Q: What surface does this nanobody cover on its target, a bacterial antibiotic biosynthesis monooxygenase?

The target sequence is MSNTVYWLLETIIKDGESENLKALMDEMVSATKENEPGAIIYDWSVSEDGKKCNILEMYKDSEAVMNHMGIFGKNYAARFMSILEIKKYVCYGNPDEKVVSALSKLGVVFMKPLGGFHR

The starting nanobody is EVKLVESGGGLVQPGGSLRLSCAASGRGDNFKGLGWYRQTPGKQRDLVAGIYKNGRILYGDSVKGRFTISRDNTKNTVYLQMNSLKPEDTAVYYCAALAFDDDEGLLGLYWGQGTQVTVSS

Predicted structure:
Amino acid sequence: MSNTVYWLLETIIKDGESENLKALMDEMVSATKENEPGAIIYDWSVSEDGKKCNILEMYKDSEAVMNHMGIFGKNYAARFMSILEIKKYVCYGNPDEKVVSALSKLGVVFMKPLGGFHR
Amino acid sequence: EVKLVESGGGLVQPGGSLRLSCAASGRGDNFKGLGWYRQTPGKQRDLVAGIYKNGRILYGDSVKGRFTISRDNTKNTVYLQMNSLKPEDTAVYYCAALAFDDDEGLLGLYWGQGTQVTVSS
């Protein structure tokens, strides 16, 4: 059974914040790539009209999620929330009780695995 | 434990003004952001205004220019000055706090019980 936990975070970019978003994304992607080997996918994308930002994230296990969420909360949360408005946050995979508790405090919706695979 | 206490809602005529207050307590001074959301029946909560620890301020598009958020730097109290009120501003207004829990090392989003604002047409 896979231990991966993953989500697509759907956001709207606040007016006039595109340069700040790019700077934040560059910093967070670089830090995550360098410091979090448990982050398997960390992929930020913008819509054609430049108004939406979707972030696809996959972690090898719940420990990796908890590590990332701690770093986010401490170092990035205020900047992130001042630039992006979260519209949808749904968690997939097999989160443990600690991850469920932590993400529930942020209003995350959880979906249980039905079937499928990833390598 | 985070507690949020809203006050200042009420009934007002179109064009009028109201000032909302929210006192946030708990978790010491570890609030990363404070703000206001509103909800009409049958709809999702919408961001009205937010003020964040990094000094940034956000407004929802429909209230920009009419509403002003401010914070008492010595207290975790946030205010929303609402001017030029319209019937479409009628909603329950919720205070929201983004707080970091040093013991758990995690972020949480907390809500007040809400205060009704009614703008009569």
């Amino acid at each position: 059974m896979s231990n991966t936990v993953y989500w697509l975070l759907e956001t709207i970019i606040k007016d006039g914040e595109s340069e700040n978003l790019k700077a934040l994304m560059d910093e967070m992607v670089s830090a995550t790539k360098e410091n979090e080997p448990g982050a398997i996918i960390y992929d930020w994308s913008v819509s054609e009209d430049g108004k939406k930002c979707n972030i696809l994230e996959m972690y090898k296990d719940s420990e990796a999620v908890m590590n990332h969420m701690g770093i986010f909360g401490k170092n990035y949360a205020a900047r992130f929330m001042s630039i992006l408005e979260i519209k949808k946050y749904v968690c997939y995979g097999n989160p443990d009780e600690k991850v469920v508790s932590a993400l529930s405090k942020l209003g995350v919706v959880f979906m249980k695995p039905l079937g499928g695979f990833h390598r | 434990e985070v507690k949020l206490v809203e006050s200042g809602g009420g009934l007002v005529q179109p064009g009028g003004s109201l000032r909302l207050s929210c006192a946030a307590s708990g978790r010491g001074d570890n609030f990363k952001g404070l703000g206001w959301y509103r909800q009409t029946p049958g709809k999702q909560r919408d961001l009205v205004a937010g003020i964040y620890k990094n000094g940034r301020i956000l407004y929802g598009d429909s209230v920009k220019g009419r509403f002003t958020i401010s914070r008492d730097n010595t207290k975790n109290t946030v205010y929303l000055q609402m001017n030029s009120l319209k019937p479409e501003d009628t909603a329950v207004y919720y205070c929201a706090a983004l707080a970091f829990d040093d013991d758990e090392g995690l972020l949480g989003l907390y809500w007040g019980q809400g205060t009704q604002v009614t703008v009569s047409s």

A: It covers a mostly helical patch. CDR3 lies against the target's Phe72 to Met81 and Ala102 to Leu106, while CDR2 meets target Met81, Ser82 and a loop bearing Lys14 and Glu17. Numbering is sequential along each chain, with no antibody scheme. All structures and binding effects here are computed, and only experiments could confirm them.

Q: The first trial changes binder Lys32 to Glu and Asn54 to Asp. The lysine, in CDR1, grazes target Gly73, Lys74 and Ala78; the asparagine, in CDR2, grazes target Ala78, Arg79 and Ser82. What happens?

A: Predicted affinity is far lower than the start's, with no reliable binding pose. Nearby positive charges apparently do not guarantee that acidic side chains will fit.

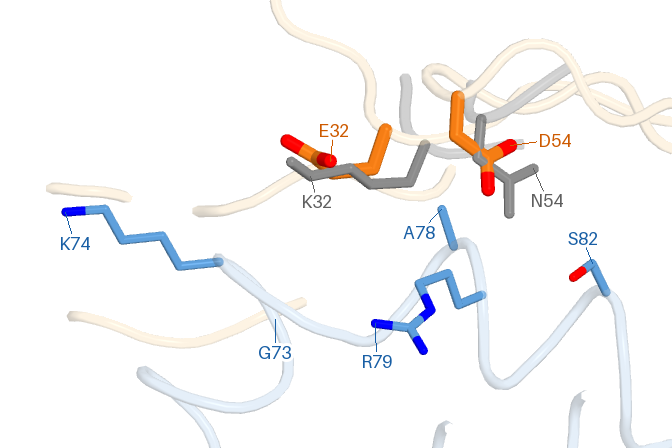
Binder Lys32 to Glu and Asn54 to Asp near target Lys74 and Arg79, with old side chains gray, new ones orange and target residues blue. Each close-up shows one of several predicted models, with close polar atoms joined by dashes; the text goes by what most predictions agree on, which may be fewer bonds.

Q: What about binder Asn54 to Val with Leu98 to Trp? That CDR3 leucine rests on target Ala77 and Met81.

A: The pair is predicted to destabilize the complex greatly, leaving its geometry uncertain. Tryptophan may be too bulky, or the polar asparagine may be missed.

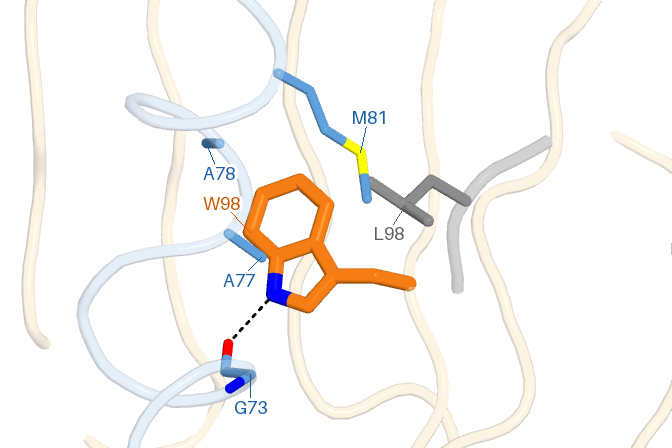
Binder Leu98 to Trp beside target Ala77 and Met81.

Q: Binder Tyr52 lies against target Met81 and Ser82, hydrogen-bonding to the Met81 backbone. Binder Arg56 has a salt bridge to target Glu17 and a hydrogen bond to Ser82. What of Tyr52 to Lys with Arg56 to Lys?

A: Predicted affinity is much lower, and no dependable pose emerges. Lysine keeps arginine's charge but offers neither its branched hydrogen-bonding group nor tyrosine's ring, and either loss could matter.

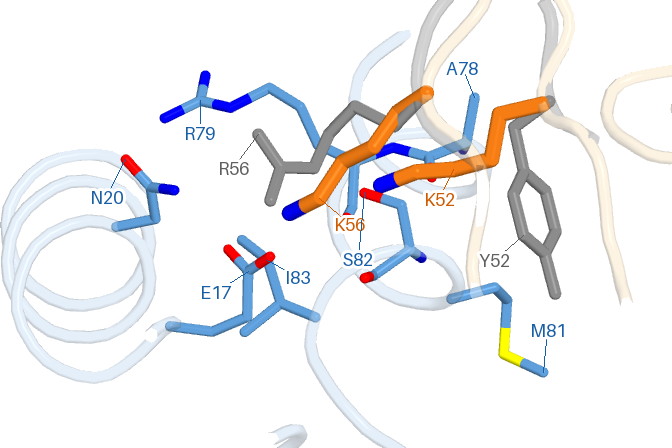
Binder Tyr52 to Lys and Arg56 to Lys, overlaid on the earlier pose near target Glu17, Met81 and Ser82.

Q: In CDR3, Phe100 touches target Gly73 and Lys74, and binder Leu106 touches target Met66 and Ala102. How do Phe100 to Trp and Leu106 to Val fare?

A: They are predicted to stabilize the complex, and this becomes the running best. Trp100 keeps both contacts and adds target Gly70, while Val106 meets target Ala102 and Lys105. A broader ring plausibly suits the flat surface that glycines leave on a helix, though either change could supply the gain.

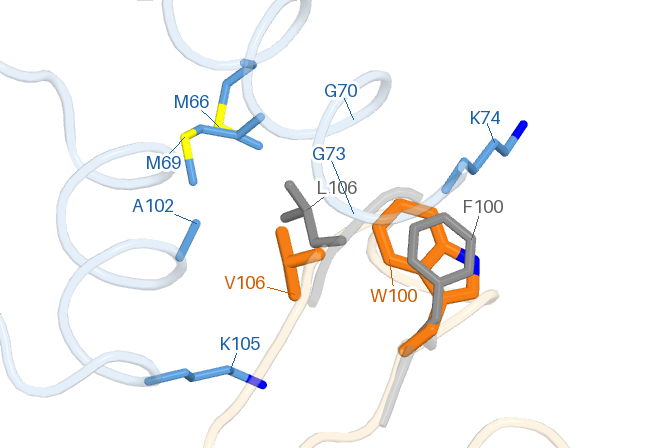
Binder Phe100 to Trp and Leu106 to Val among target Gly70, Gly73, Lys74 and Ala102.

Q: Binder Asp29, in CDR1, has no lasting contact, and Gly105, in CDR3, skims target Gly70. What do Asp29 to Ile and Gly105 to Lys do?

A: Predicted affinity falls far below the running best's. The nanobody cannot be placed reliably, and the sparse original contacts do not explain why.

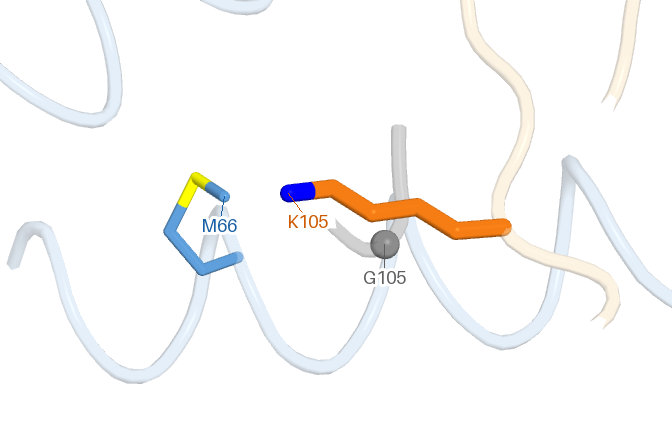
Binder Gly105 to Lys, overlaid on the earlier pose near target Met66.

Q: And binder Lys32 to Thr with Gly108 to Asp? Lys32 now rests on target Ala78, while Gly108 brushes target Lys105 and Leu106.

A: These changes are predicted to destabilize the complex severely, and no clear pose results. Threonine may lack the reach, or aspartate may be awkward beside the target's leucine.

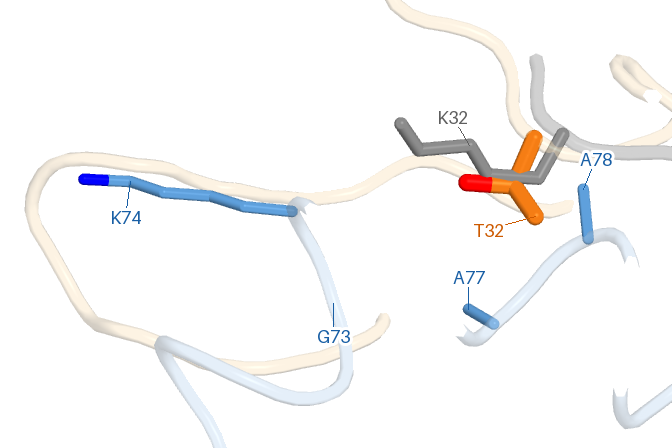
Binder Lys32 to Thr near target Lys74 and Ala78.

Q: Binder Leu107 nestles among target Phe72, Gly73, Ala77 and Leu106. Binder Leu109 also touches that leucine and shares a backbone hydrogen bond with target Lys105. What follows from Leu107 to Ser and Leu109 to Trp?

A: Much lower predicted affinity follows, without a trustworthy pose. Serine probably leaves a hydrophobic patch uncovered, though the bulky tryptophan could also contribute.

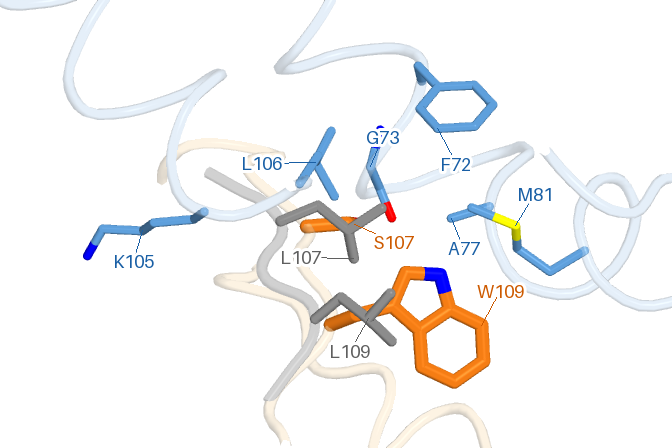
Binder Leu107 to Ser and Leu109 to Trp, overlaid on the earlier pose near target Phe72, Ala77 and Leu106.

Q: How about binder Leu98 to Ile and Leu109 to Phe? The first leucine touches target Ala77 and Met81, the second target Leu106.

A: Predicted affinity is lower, so the running best stands. Ile98 keeps target Met81 but loses Ala77, which binder Lys32 picks up. Phe109 retains the old contacts and adds target Met81. The contacts alone leave the decline unexplained.

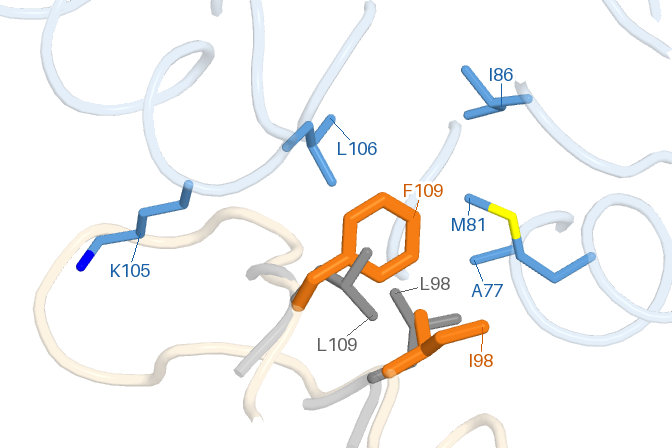
Binder Leu98 to Ile and Leu109 to Phe beside target Ala77, Met81 and Leu106.

Q: Binder Tyr52 now hydrogen-bonds to target Lys14 while covering Met81 and Ser82, and binder Gly105 still skims target Gly70. What about Tyr52 to Thr with Gly105 to Arg?

A: The combination is predicted to destabilize the complex sharply, and its arrangement is unresolved. Losing the ring is a plausible cause, but the arginine's effect cannot be separated.

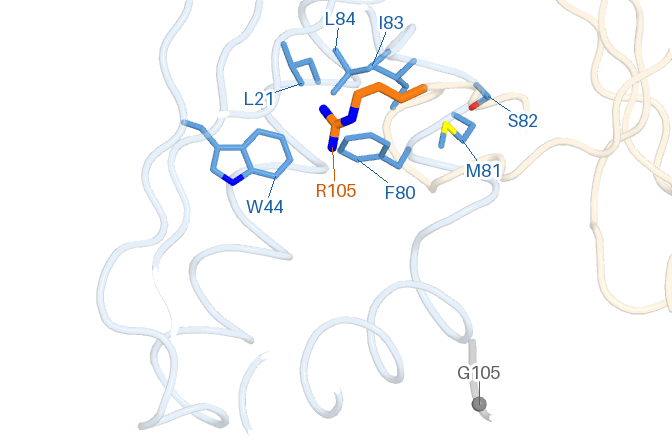
Binder Gly105 to Arg, overlaid on the earlier pose, with target Phe80, Met81 and Ser82 drawn.

Q: Binder Asp102, in CDR3, has no steady partner. What happens with Asp102 to Glu plus Gly105 to Lys, near target Gly70?

A: Predicted affinity is higher, and both changes join the running best. Glu102 forms a salt bridge with target Lys74, perhaps through its extra reach, although binder Lys105 brings a like charge close to that same lysine. Gly105 to Lys thus fares differently with a different partner change.

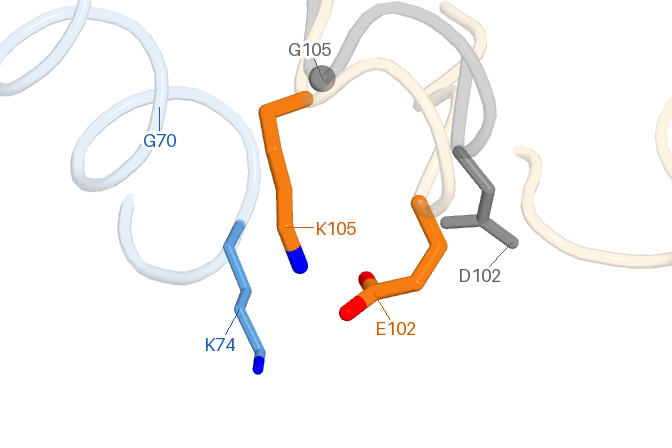
Binder Asp102 to Glu and Gly105 to Lys near target Gly70 and Lys74.

Q: What of binder Asp29 to Ile with Leu58 to Ser? Asp29 still lacks a contact, while Leu58, in CDR2, leans on target Lys14 and Ser82.

A: The pair is predicted to stabilize the complex greatly and is carried forward. Ser58 hydrogen-bonds to target Lys14 and the Ser82 backbone. In the binder's framework, Leu47 gains a backbone hydrogen bond to target Glu85, and Asp46 forms a salt bridge with target Lys87 while nearing the like-charged Glu85. Binder Glu102 and Lys105 no longer engage target Lys74.

A small polar residue may let this edge settle closer. Ile29 makes no steady contact, but an indirect contribution remains possible.

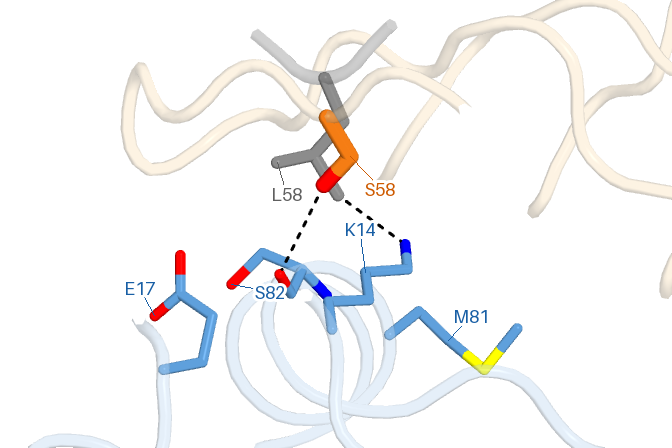
Binder Leu58 to Ser beside target Lys14 and Ser82.

Q: Binder Asn54 now hydrogen-bonds to target Ser82, and binder Trp100 covers target Gly70, Gly73 and Lys74. How do Asn54 to Asp and Trp100 to Thr compare?

A: They give far lower predicted affinity and no credible pose. Threonine probably cannot cover the glycine patch, and the added charge may also hurt.

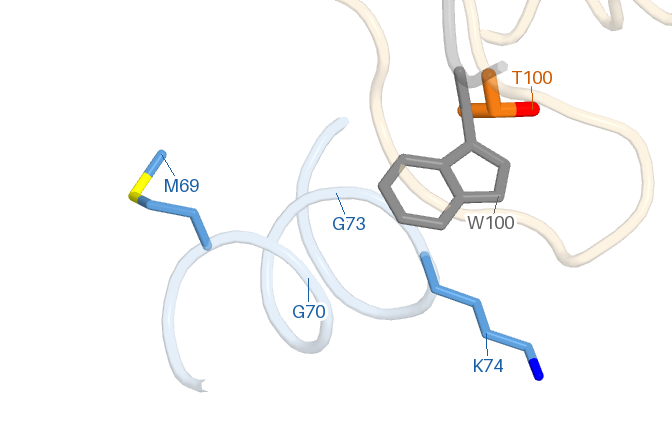
Binder Trp100 to Thr, overlaid on the earlier pose near target Gly70, Gly73 and Lys74.

Q: And binder Lys32 to Arg with Gly108 to Ser? Lys32 now touches target Lys74 and Ala78, hydrogen-bonding to the former's backbone; Gly108 brushes target Lys105 and Leu106.

A: Predicted affinity is essentially unchanged, so neither is kept. Arg32 adds contact with target Ala77 and a hydrogen bond to the Gly73 backbone, Ser108 meets target Lys105, and binder Glu102 regains its salt bridge. However, binder Leu98 loses target Ala77 and Met81, and binder Val106 loses target Ala102, so gains and losses may cancel.

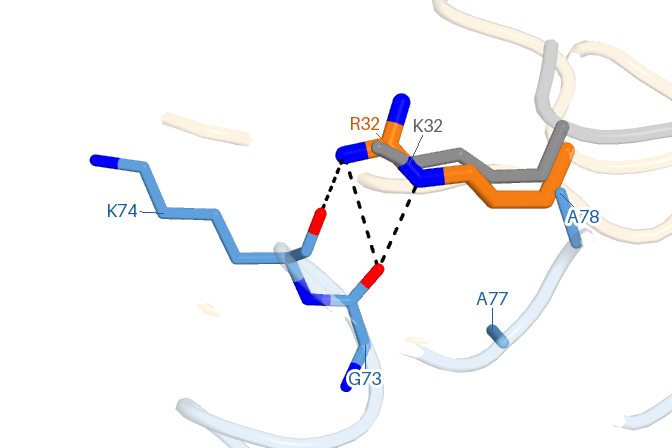
Binder Lys32 to Arg beside target Gly73, Lys74, Ala77 and Ala78.

Q: What about binder Tyr52 to Thr and Trp100 to Gln? The tyrosine hydrogen-bonds to target Lys14 and the Met81 backbone, and the tryptophan lies over the glycine patch.

A: This trial is predicted to destabilize the complex heavily, with no settled pose. Removing both rings likely sacrifices packing in two places.

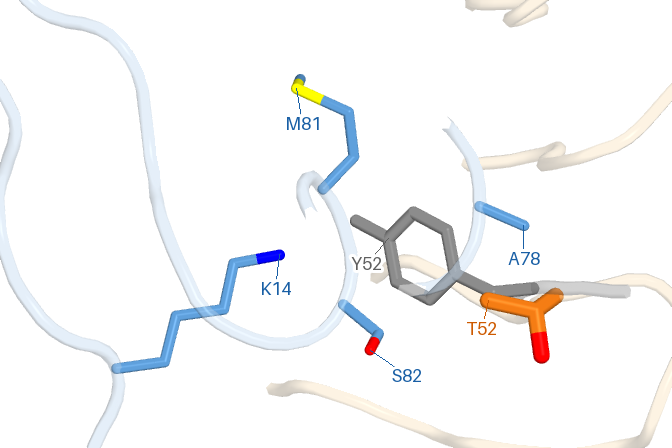
Binder Tyr52 to Thr, overlaid on the earlier pose near target Lys14, Met81 and Ser82.

Q: Suppose the changes are that same Tyr52 to Arg and binder Leu109 to Ile, where the leucine's backbone bonds to target Lys105?

A: Predicted affinity is far lower. Arg52 meets target Ala78, Arg79 and Ser82 but misses Lys14 and Met81, while binder Leu47 and Asn54 lose their hydrogen bonds. Ile109 keeps the backbone bond and touches target Leu106, so disruption around CDR2 seems the likelier cause.

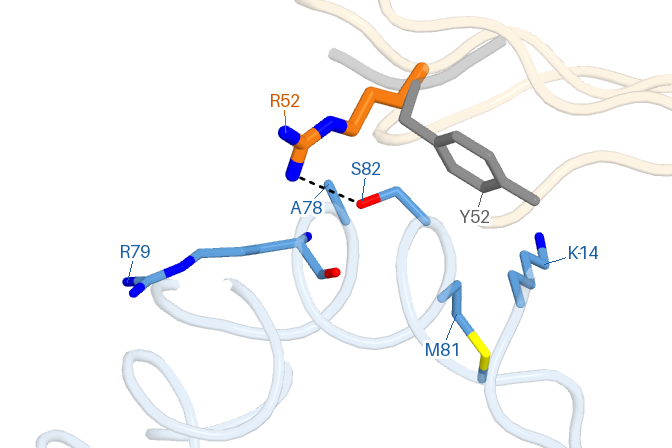
Binder Tyr52 to Arg among target Lys14, Ala78, Arg79, Met81 and Ser82.

Q: Starting from those same tyrosine and leucine contacts, what do binder Tyr52 to Trp and Leu109 to Ala give?

A: They are predicted to destabilize the complex greatly. Neither new residue holds a steady contact, and binder Asp46 loses its salt bridge to target Lys87. Tryptophan may fit poorly where tyrosine does, or alanine may undersupport CDR3.

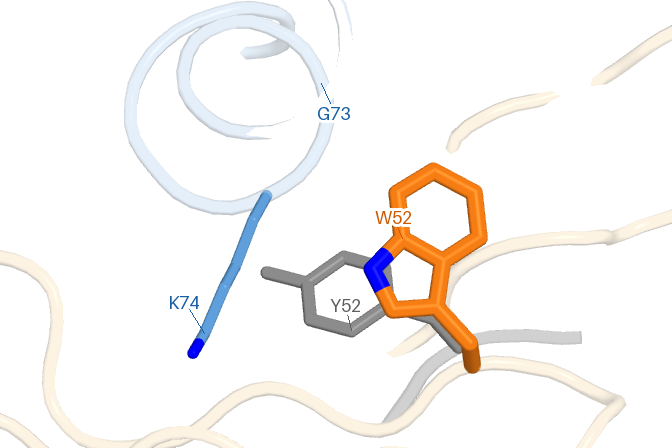
Binder Tyr52 to Trp, with the old binder overlaid on the new pose near target Gly73 and Lys74.

Q: Which design ranks highest overall?

A: It carries Asp29 to Ile, Leu58 to Ser, Phe100 to Trp, Asp102 to Glu, Gly105 to Lys and Leu106 to Val. Its predicted affinity is far higher than the start's, and its interface is modelled with confidence.

Its sequence is EVKLVESGGGLVQPGGSLRLSCAASGRGINFKGLGWYRQTPGKQRDLVAGIYKNGRISYGDSVKGRFTISRDNTKNTVYLQMNSLKPEDTAVYYCAALAWDEDEKVLGLYWGQGTQVTVSS

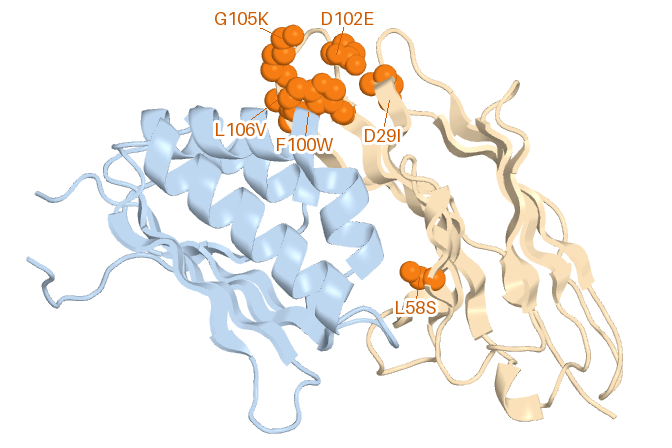
The whole final complex, with the target pale blue, the binder pale orange and side chains that differ from the start as orange spheres.

Q: What does this target want from a binder?

A: In CDR3, the predictions favor a broad ring at 100 over target Gly70 and Gly73, leucines at 98 and 107 against the hydrophobic surface around target Ala77, and Leu109 with its backbone bonded to target Lys105. In CDR2, they favor tyrosine at 52 and a small polar residue at 58 around target Lys14 and Ser82, with Asn54 bonding to that serine and Arg56 paired with target Glu17. Binder position 32 suits a long, positive side chain that reaches the helix backbone.

They disfavor designs that replace binder Tyr52, put smaller polar residues at 100 or 107, or add acids at 32, 54 or 108. Because every trial pairs two changes, each single-position preference remains an inference.